The target is a SWIM-type domain-containing protein from Euryarchaeota, or possibly one domain of it: MRGIWEKIEQDGALTEEFRACIERVYKDRGRKALTAVDERRVKRYLDFYVVVGHSNEYIVEEDFCTCSDFLFRGRECWHILAVRIAERTGLYESYDLWYQDVWKL

The starting design is a minibinder of 79 residues: SRRQAEDVIIFIDYEYERSIQKAIKLVRRLVALLTYTGVLNLKEYKEFKKKLSEIEKMSDKEAKEKLKVIINYLKSLVQ

A model of the two together, with the target as the first chain:
């Protein structure tokens, strides 16, 4: 399994082989991460990522997430997995920070 | 969300007493969160990132003192 992340990075693409491996190893979290990448829910601002969930948006940076699952359980949440995939495959949308609304989150 | 920022702050306070290095990591994410929502601007984001990188290299005692100032300021922005 450790080689999968290196191989994805070398290939720079999210192949069907990588998808199957991610789903096999991470189960539900892997499926959620892949869906989020496919739906363009991984966004990059400056040097951090935002992952759009069902009802909220979460900050991910260096395998560290602001979601409750990560904070309380200390394990890789599907948001972190989505960023790992997107970062290595380029499957994210980059945005400039422009924000007028307070507490949009 | 505001709830998300409040949750991060709860964990910052917890880690501040137990692992200053983990507290620094959480403060970095709070800075990013507040920048994403427009509470902090780009200049402030860059300044805090630089300060936090310097604090990360300090002894635990000095880091704790310097980090507390930043924590209190960021808390005032969330309230």
């Amino acid at each position: 399994m450790r080689g999968i992340w290196e191989k994805i990075e070398q290939d720079g693409a999210l192949t069907e082989e990588f998808r199957a491996c991610i789903e096999r190893v991470y189960k539900d979290r892997g499926r959620k991460a892949l869906t989020a990448v496919d739906e363009r829910r991984v966004k990059r601002y400056l040097d951090f990522y935002v992952v759009v969930g069902h009802s909220n948006e979460y900050i991910v940076e260096e395998d560290f997430c602001t979601c409750s699952d990560f904070l309380f359980r200390g394990r890789e949440c599907w948001h972190i997995l989505a960023v790992r995939i997107a970062e290595r495959t380029g499957l994210y949308e980059s945005y400039d920070l422009w924000y007028q609304d307070v507490w949009k989150l | 969300s505001r709830r998300q920022a409040e949750d991060v702050i709860i964990f910052i306070d917890y880690e501040y007493e137990r692992s200053i290095q983990k507290a620094i990591k959480l403060v970095r994410r709070l800075v990013a969160l507040l920048t994403y929502t427009g509470v902090l601007n780009l200049k402030e984001y860059k300044e805090f990132k630089k300060k936090l990188s310097e604090i990360e290299k300090m002894s635990d005692k000095e880091a704790k003192e310097k980090l507390k100032v930043i924590i209190n300021y960021l808390k005032s922005l969330v309230q």

All structures and binding changes here are computed, not measured.

The binder's second helix lays Lys25, Leu26, Arg29, Ala32, Leu33 and Tyr36 across a surface that includes target Phe48, Ile59 and Phe64. Its first helix reaches target Thr66, Leu71 and Phe72, while its third meets target Leu46 and Asp47. Each mutant is made from, and compared with, the best design so far, called the incumbent. Residues belong to the binder unless assigned to the target.

Is the binder predicted to bind better with p.Leu33Trp + p.Tyr36Phe? In the second helix, Leu33 touches target Ile59, while Tyr36 nestles among target Tyr45, Phe48, Val50 and Ile59 and hydrogen-bonds to target Glu57. No, it is predicted to bind worse. The mutant cannot be placed reliably. Crowding by tryptophan or loss of the tyrosine hydroxyl could be responsible.

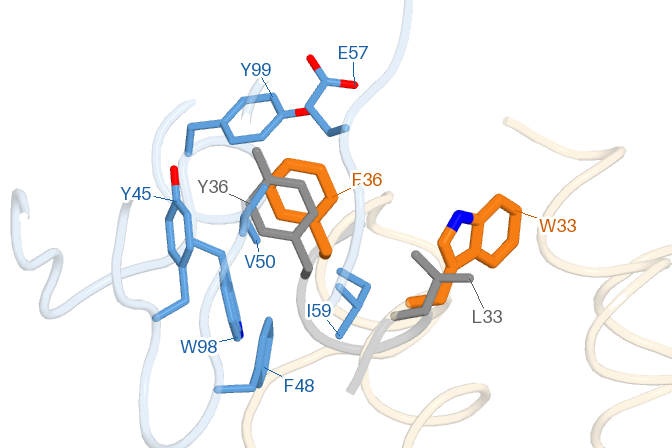
The edits p.Leu33Trp + p.Tyr36Phe near target Phe48, Glu57 and Ile59, with old side chains gray, new ones orange and target residues blue. The close-ups each come from a single predicted structure, whose polar contacts are dashed; the description keeps to bonds found in a majority of the models.

Is p.Arg2Leu + p.Arg29His expected to hurt the interaction? Arg2 grazes target Trp103 and Leu105; Arg29 lies against target Glu61, Phe64 and Thr66, hydrogen-bonding to the glutamate's backbone. No, the interaction is predicted to stay about the same. Leu2 finds no lasting partner. His29 keeps arginine's contacts and adds a hydrogen bond to the backbone of target Phe64, so it seems to fill much the same role.

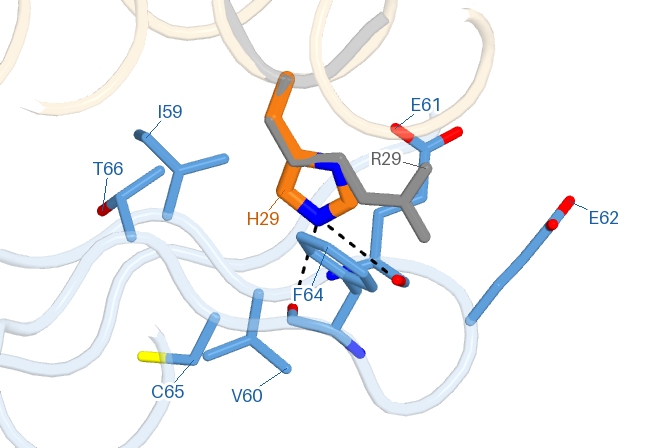
The edit p.Arg29His beside target Glu61, Phe64 and Thr66.

Does p.Leu34Thr + p.Thr37Trp strengthen modelled binding? Both sit in the second helix, where Leu34 has no regular target contact and Thr37 skims the target's tail around Trp103. No, predicted binding stays about the same. Thr34 remains unengaged and Trp37 only brushes target Gln100, so the large ring apparently adds little useful surface.

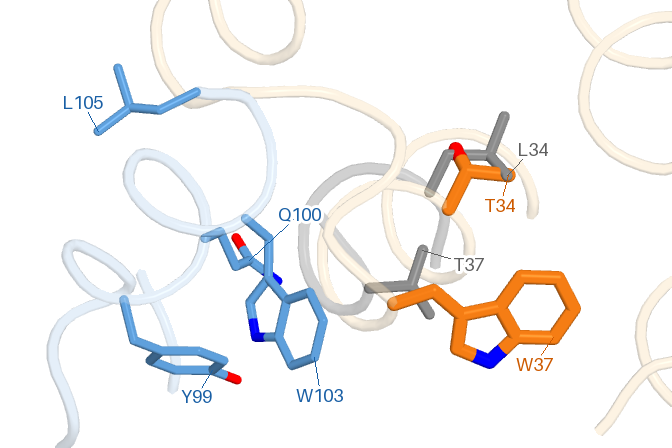
The edits p.Leu34Thr + p.Thr37Trp with target Gln100, Trp103 and Leu105.

Is the binder expected to do better with p.Ala32Trp + p.Tyr45Phe? Ala32 rests on target Phe48. Tyr45, in the third helix, touches target Leu46 and Phe48 and hydrogen-bonds to target Asp47. No, predicted binding is far worse, and no dependable arrangement emerges. Tryptophan may not fit where a methyl group sat, and phenylalanine lacks tyrosine's hydroxyl, but the two effects cannot be separated.

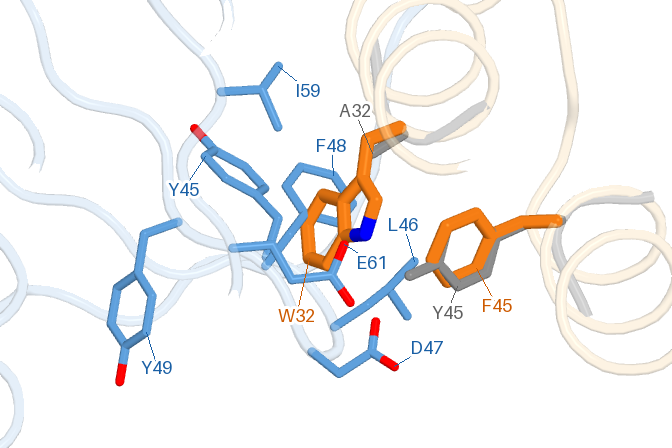
The edits p.Ala32Trp + p.Tyr45Phe, laid onto the incumbent's pose, near target Leu46, Asp47 and Phe48.

Could you tell me whether p.Ser1Leu + p.Leu33Val is predicted to hurt? Ser1, at the chain's start, hydrogen-bonds to target Asn56, and Leu33 leans on target Ile59. Yes, it is expected to hurt. Leu1 loses that bond and only grazes target Glu57 and Trp103, while Val33 still reaches target Ile59. The missing bond or a looser fit may outweigh a new salt bridge from Arg29 to target Glu61.

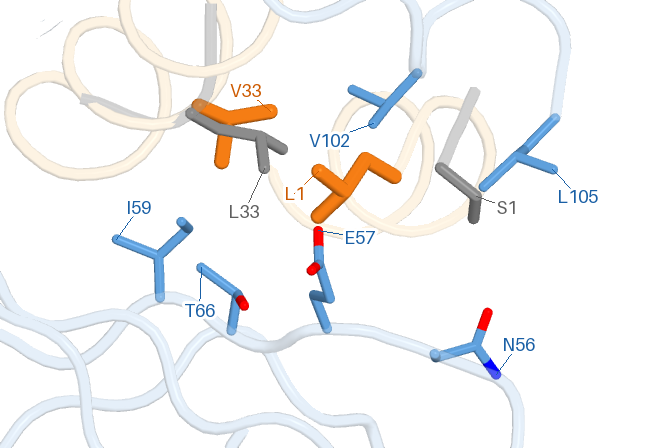
The edits p.Ser1Leu + p.Leu33Val with target Asn56, Glu57 and Ile59.

Does p.Ala32Ile + p.Tyr36Leu strengthen predicted binding? Both original residues touch target Phe48, and Tyr36 also covers the neighboring strand residues and bonds to target Glu57. No, computed binding gets much weaker, with no trustworthy pose. Leucine offers neither a flat ring nor a hydroxyl, and branched isoleucine may crowd target Phe48; either could explain the loss.

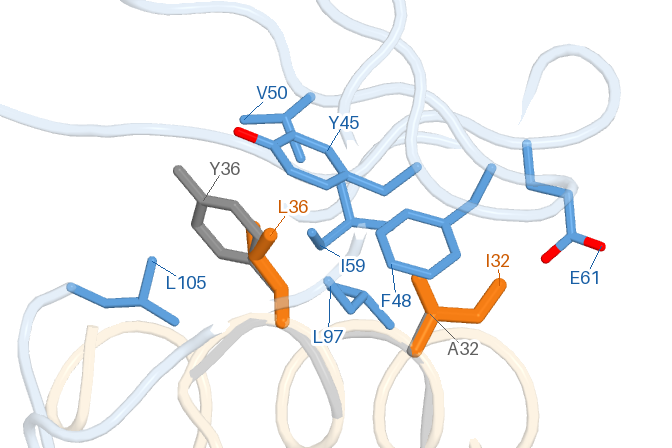
The edits p.Ala32Ile + p.Tyr36Leu, laid onto the incumbent's pose, near target Tyr45, Phe48 and Val50.

Is computed binding better with p.Gly38Ile + p.Tyr45Arg? Gly38 lies in a loop without a steady partner, while Tyr45 engages target Leu46, Asp47 and Phe48. No, it is predicted to be far worse, and the binder's placement is uncertain. Arginine may replace the aromatic packing poorly, or the loop may need the backbone freedom of glycine.

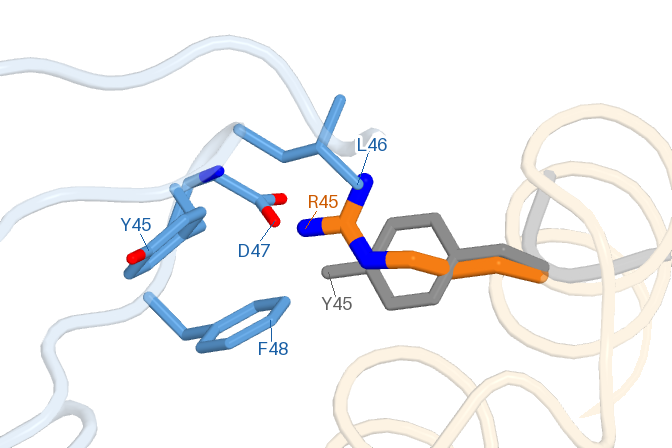
The edit p.Tyr45Arg, laid onto the incumbent's pose, beside target Leu46, Asp47 and Phe48.

Would p.Arg28Ala + p.Arg29Leu harm the modelled interaction? In the starting design, still the incumbent, Arg28 has no consistent contact and Arg29 meets target Glu61, Phe64 and Thr66. No, it is predicted to help greatly, and both edits are carried forward. Leu29 settles against target Ile59, Val60, Phe64, Cys65 and Thr66, and Ala28 brushes target Glu61, although Tyr45 and Lys49 lose their polar links to target Asp47. A more compact residue at 29 plausibly fits this patch better, but removing Arg28 may also matter.

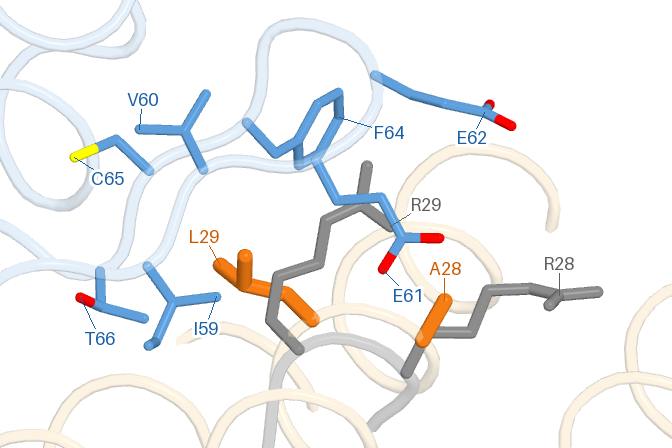
The edits p.Arg28Ala + p.Arg29Leu with target Ile59, Glu61, Phe64 and Thr66.

Does p.Ser1Trp + p.Leu26Thr tighten predicted binding? In the new incumbent, Ser1 has no stable partner and Leu26 presses on target Phe64. No, modelled binding gets weaker. Trp1 stays unengaged, Thr26 still touches target Phe64, and Ile10 gains contact with target Phe72. The smaller, more polar threonine may cover the ring less well or destabilize its helix, though the contacts do not settle this.

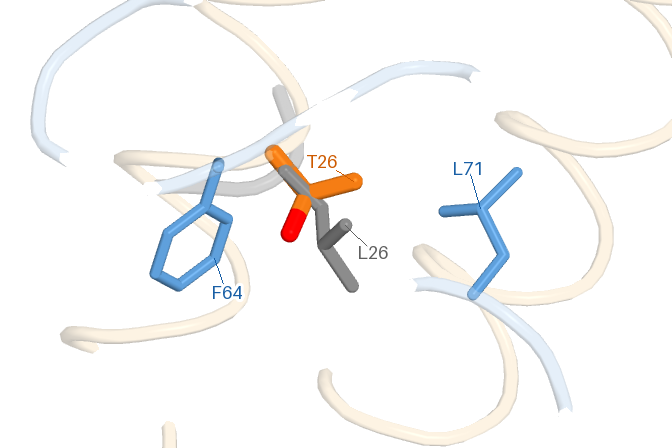
The edit p.Leu26Thr with target Phe64 and Leu71.

Is the binder expected to hold the target better with p.Gln4Asn + p.Leu34Gly? Gln4, in the first helix, touches target Tyr58 and hydrogen-bonds to target Thr66 and the backbone of target Glu57. Leu34 has no regular contact. No, the prediction is about the same. The shorter Asn4 only skims target Glu57 and Thr66, and Gly34 stays unengaged, suggesting that glutamine's bonds contribute little overall.

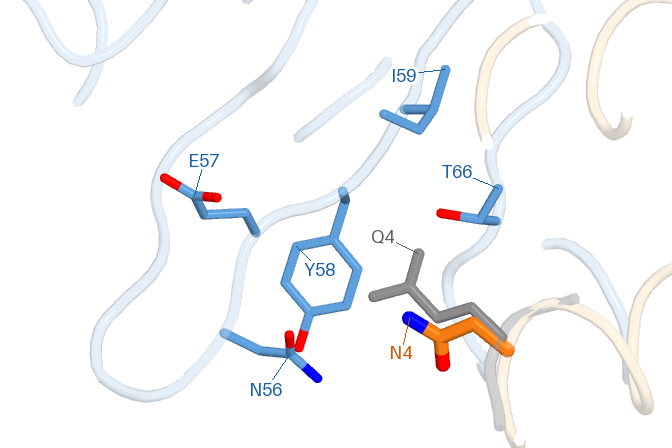
The edit p.Gln4Asn near target Glu57, Tyr58 and Thr66.

Is p.Asp7Trp + p.Val8Tyr expected to hurt? In the first helix, Asp7 lightly touches target Ser68 and Leu71, and Val8 sits on target Thr66. Yes, the predicted interaction suffers. Trp7 reaches target Phe72 and Tyr8 meets target Thr66 and Leu71, but Gln4 loses its packing and its bond to target Glu57. Since shortening Gln4 is tolerated, those losses may be a symptom of bulky rings unsettling the helix.

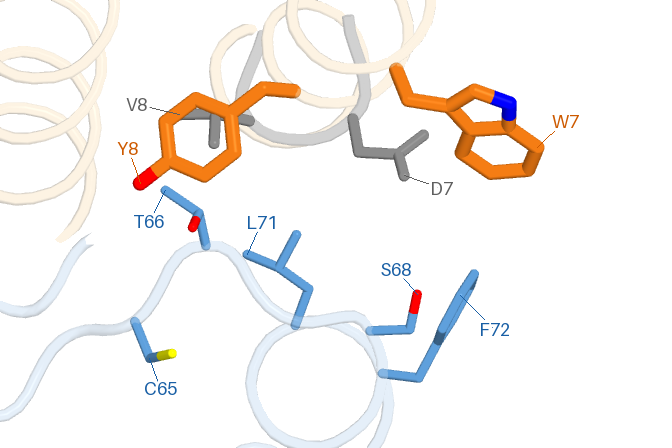
The edits p.Asp7Trp + p.Val8Tyr beside target Thr66, Leu71 and Phe72.

Does p.Phe11Tyr + p.Thr37Trp strengthen predicted binding? In the incumbent, Phe11 of the first helix rests on target Leu71, and Thr37 on target Leu105. No, computed binding stays about the same. Tyr11 keeps the same partner, Trp37 has no lasting one, and Tyr36 loses touch with target Gln100. Neither the added hydroxyl nor these contacts with the tail appear decisive.

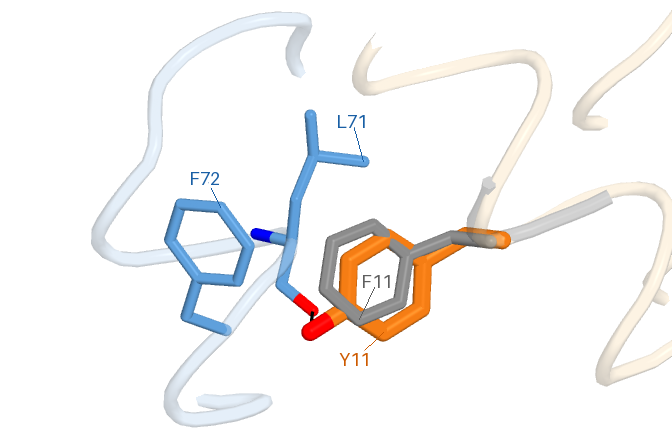
The edit p.Phe11Tyr with target Leu71 and Phe72.

Is modelled binding better with p.Leu26Met + p.Leu29Asp? Both leucines touch target Phe64, and Leu29 also meets target Ile59, Val60, Cys65 and Thr66. No, predicted binding is about the same. Met26 keeps its partner. Asp29 touches target Phe64 and Thr66 and hydrogen-bonds to the backbone of target Cys65, which may offset its reduced packing and the nearby negative charge of target Glu61. Position 29 apparently need not be hydrophobic.

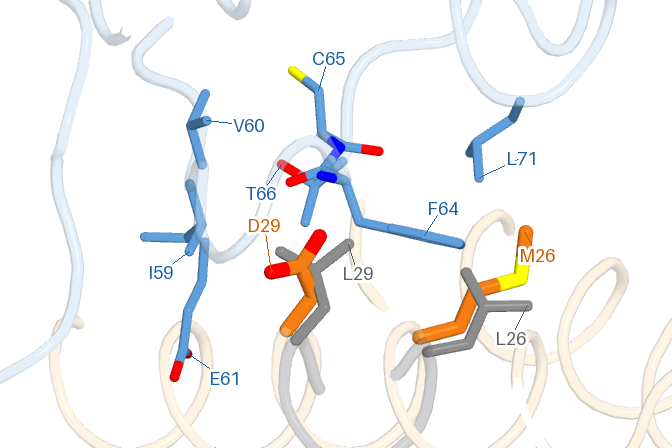
The edits p.Leu26Met + p.Leu29Asp near target Glu61, Phe64 and Cys65.

Could you say whether p.Phe11Ala + p.Leu77Glu would hurt the computed interaction? Phe11 contacts target Leu71, while Leu77, in the fourth helix, has no steady partner. No, it is expected to help, and this mutant becomes the incumbent. Ala11 still touches target Leu71, Ile10 gains target Phe72, and Glu77 grazes target Trp103. Less bulk may let the first helix sit more comfortably, but neither edit is tested alone.

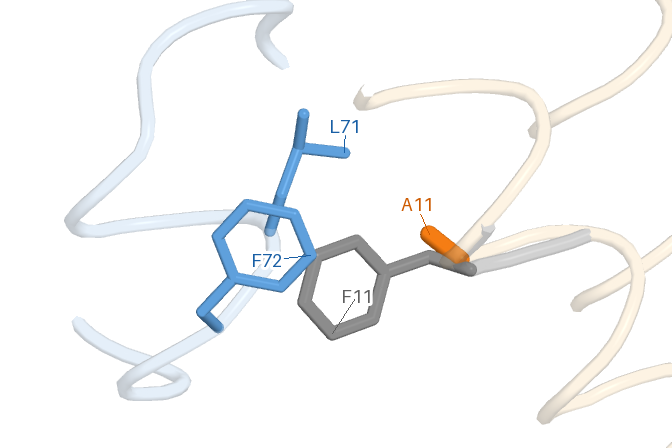
The edit p.Phe11Ala with target Leu71 and Phe72.

Does p.Gln4Asn + p.Val78Leu make predicted binding stronger? Gln4 still bonds to target Glu57 and Thr66, and Val78, in the fourth helix, brushes target Trp103. No, modelled binding stays about the same. Asn4 just reaches target Glu57, Leu78 has no persistent contact, and Val8 loses target Leu71. Once more, glutamine's hydrogen bonds seem dispensable.

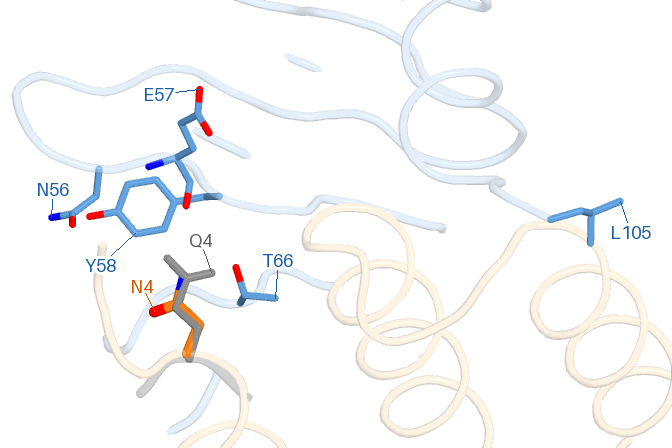
The edit p.Gln4Asn beside target Glu57, Tyr58 and Thr66.

Is the binder predicted to bind better with p.Leu29Val + p.Leu40Val? Leu29 fills the patch around target Ile59 and Phe64, while Leu40 is a loop residue without regular target contact. No, it is predicted to bind about as well. Val29 retains only target Ile59 and Thr66. Lys25 gains a salt bridge to target Glu62 and Leu33 reaches target Thr66, which may compensate.

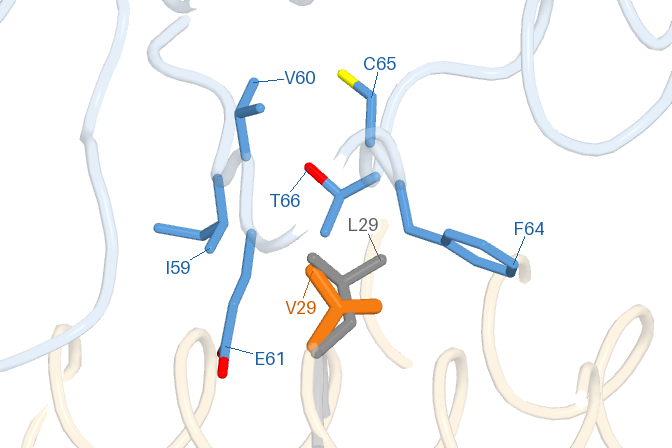
The edit p.Leu29Val near target Ile59, Phe64 and Thr66.

Is p.Leu29Ile + p.Thr35Asp expected to do harm? Leu29 occupies that same patch, and Thr35, further along the helix, skims target Leu46, Leu97 and Gln100. No, the computed interaction stays about the same, though the binder shifts. Ile29 meets target Ile59, Val60, Glu61 and Phe64. Asp35 touches target Phe48 and hydrogen-bonds to target Gln100, but approaches the like charge of target Asp47, and the third helix loses target Leu46. Gains and losses may cancel.

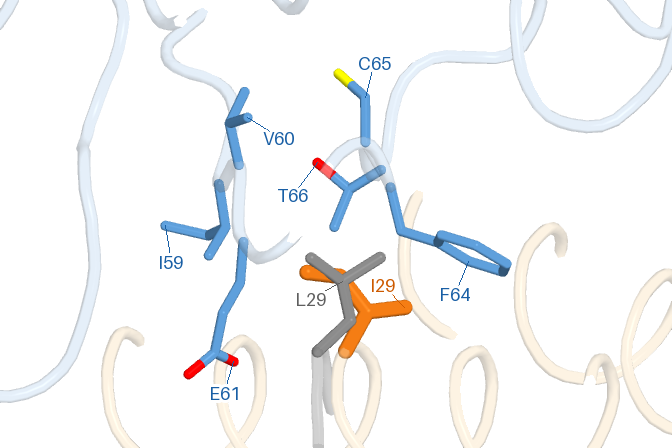
The edit p.Leu29Ile near target Ile59, Val60, Glu61 and Phe64.

Does p.Leu29Tyr + p.Leu40Ser strengthen modelled binding? Leu29 lies against target Ile59, Val60 and Phe64 through Thr66, while Leu40 has no steady partner on the target. No, predicted binding gets far weaker, and no reliable pose is found. Tyrosine is plausibly too large for the site, although serine might also disturb the binder's loop.

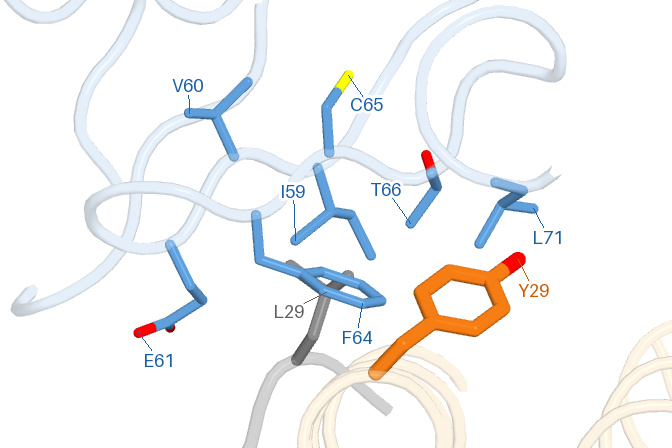
The edit p.Leu29Tyr near target Ile59, Phe64 and Thr66.

The best design overall carries p.Phe11Ala + p.Arg28Ala + p.Arg29Leu + p.Leu77Glu. Its interface is modelled with confidence, and it is predicted to bind far better than the start: SRRQAEDVIIAIDYEYERSIQKAIKLVALLVALLTYTGVLNLKEYKEFKKKLSEIEKMSDKEAKEKLKVIINYLKSEVQ

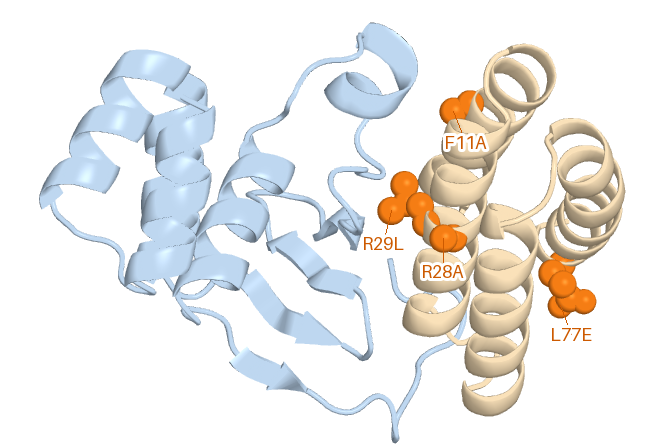
The whole final complex, with the target pale blue, the binder pale orange and side chains that differ from the start as orange spheres.

What, then, does this target want from a binder? The predictions favor a largely nonpolar helix face across target Phe48, Ile59 and Phe64, with leucine or methionine at 26, a small alanine at 32, leucine at 33 and tyrosine at 36, whose hydroxyl can reach target Glu57. At 29 they favor a compact side chain: leucine, valine, isoleucine and even aspartate appear in mutants that fare alike. On the flanks, they favor Tyr45 against target Leu46 and Phe48, and modest side chains at 8 and 11 facing target Thr66 and Leu71. Positions 4, 34 and 37 tolerate the changes tried.

The predictions discourage bulky rings at 7 and 8 together, tyrosine at 29, threonine at 26, larger residues at 32, and replacing Leu33, Tyr36 or Tyr45. Because the edits come in pairs, each preference for a single position remains an inference.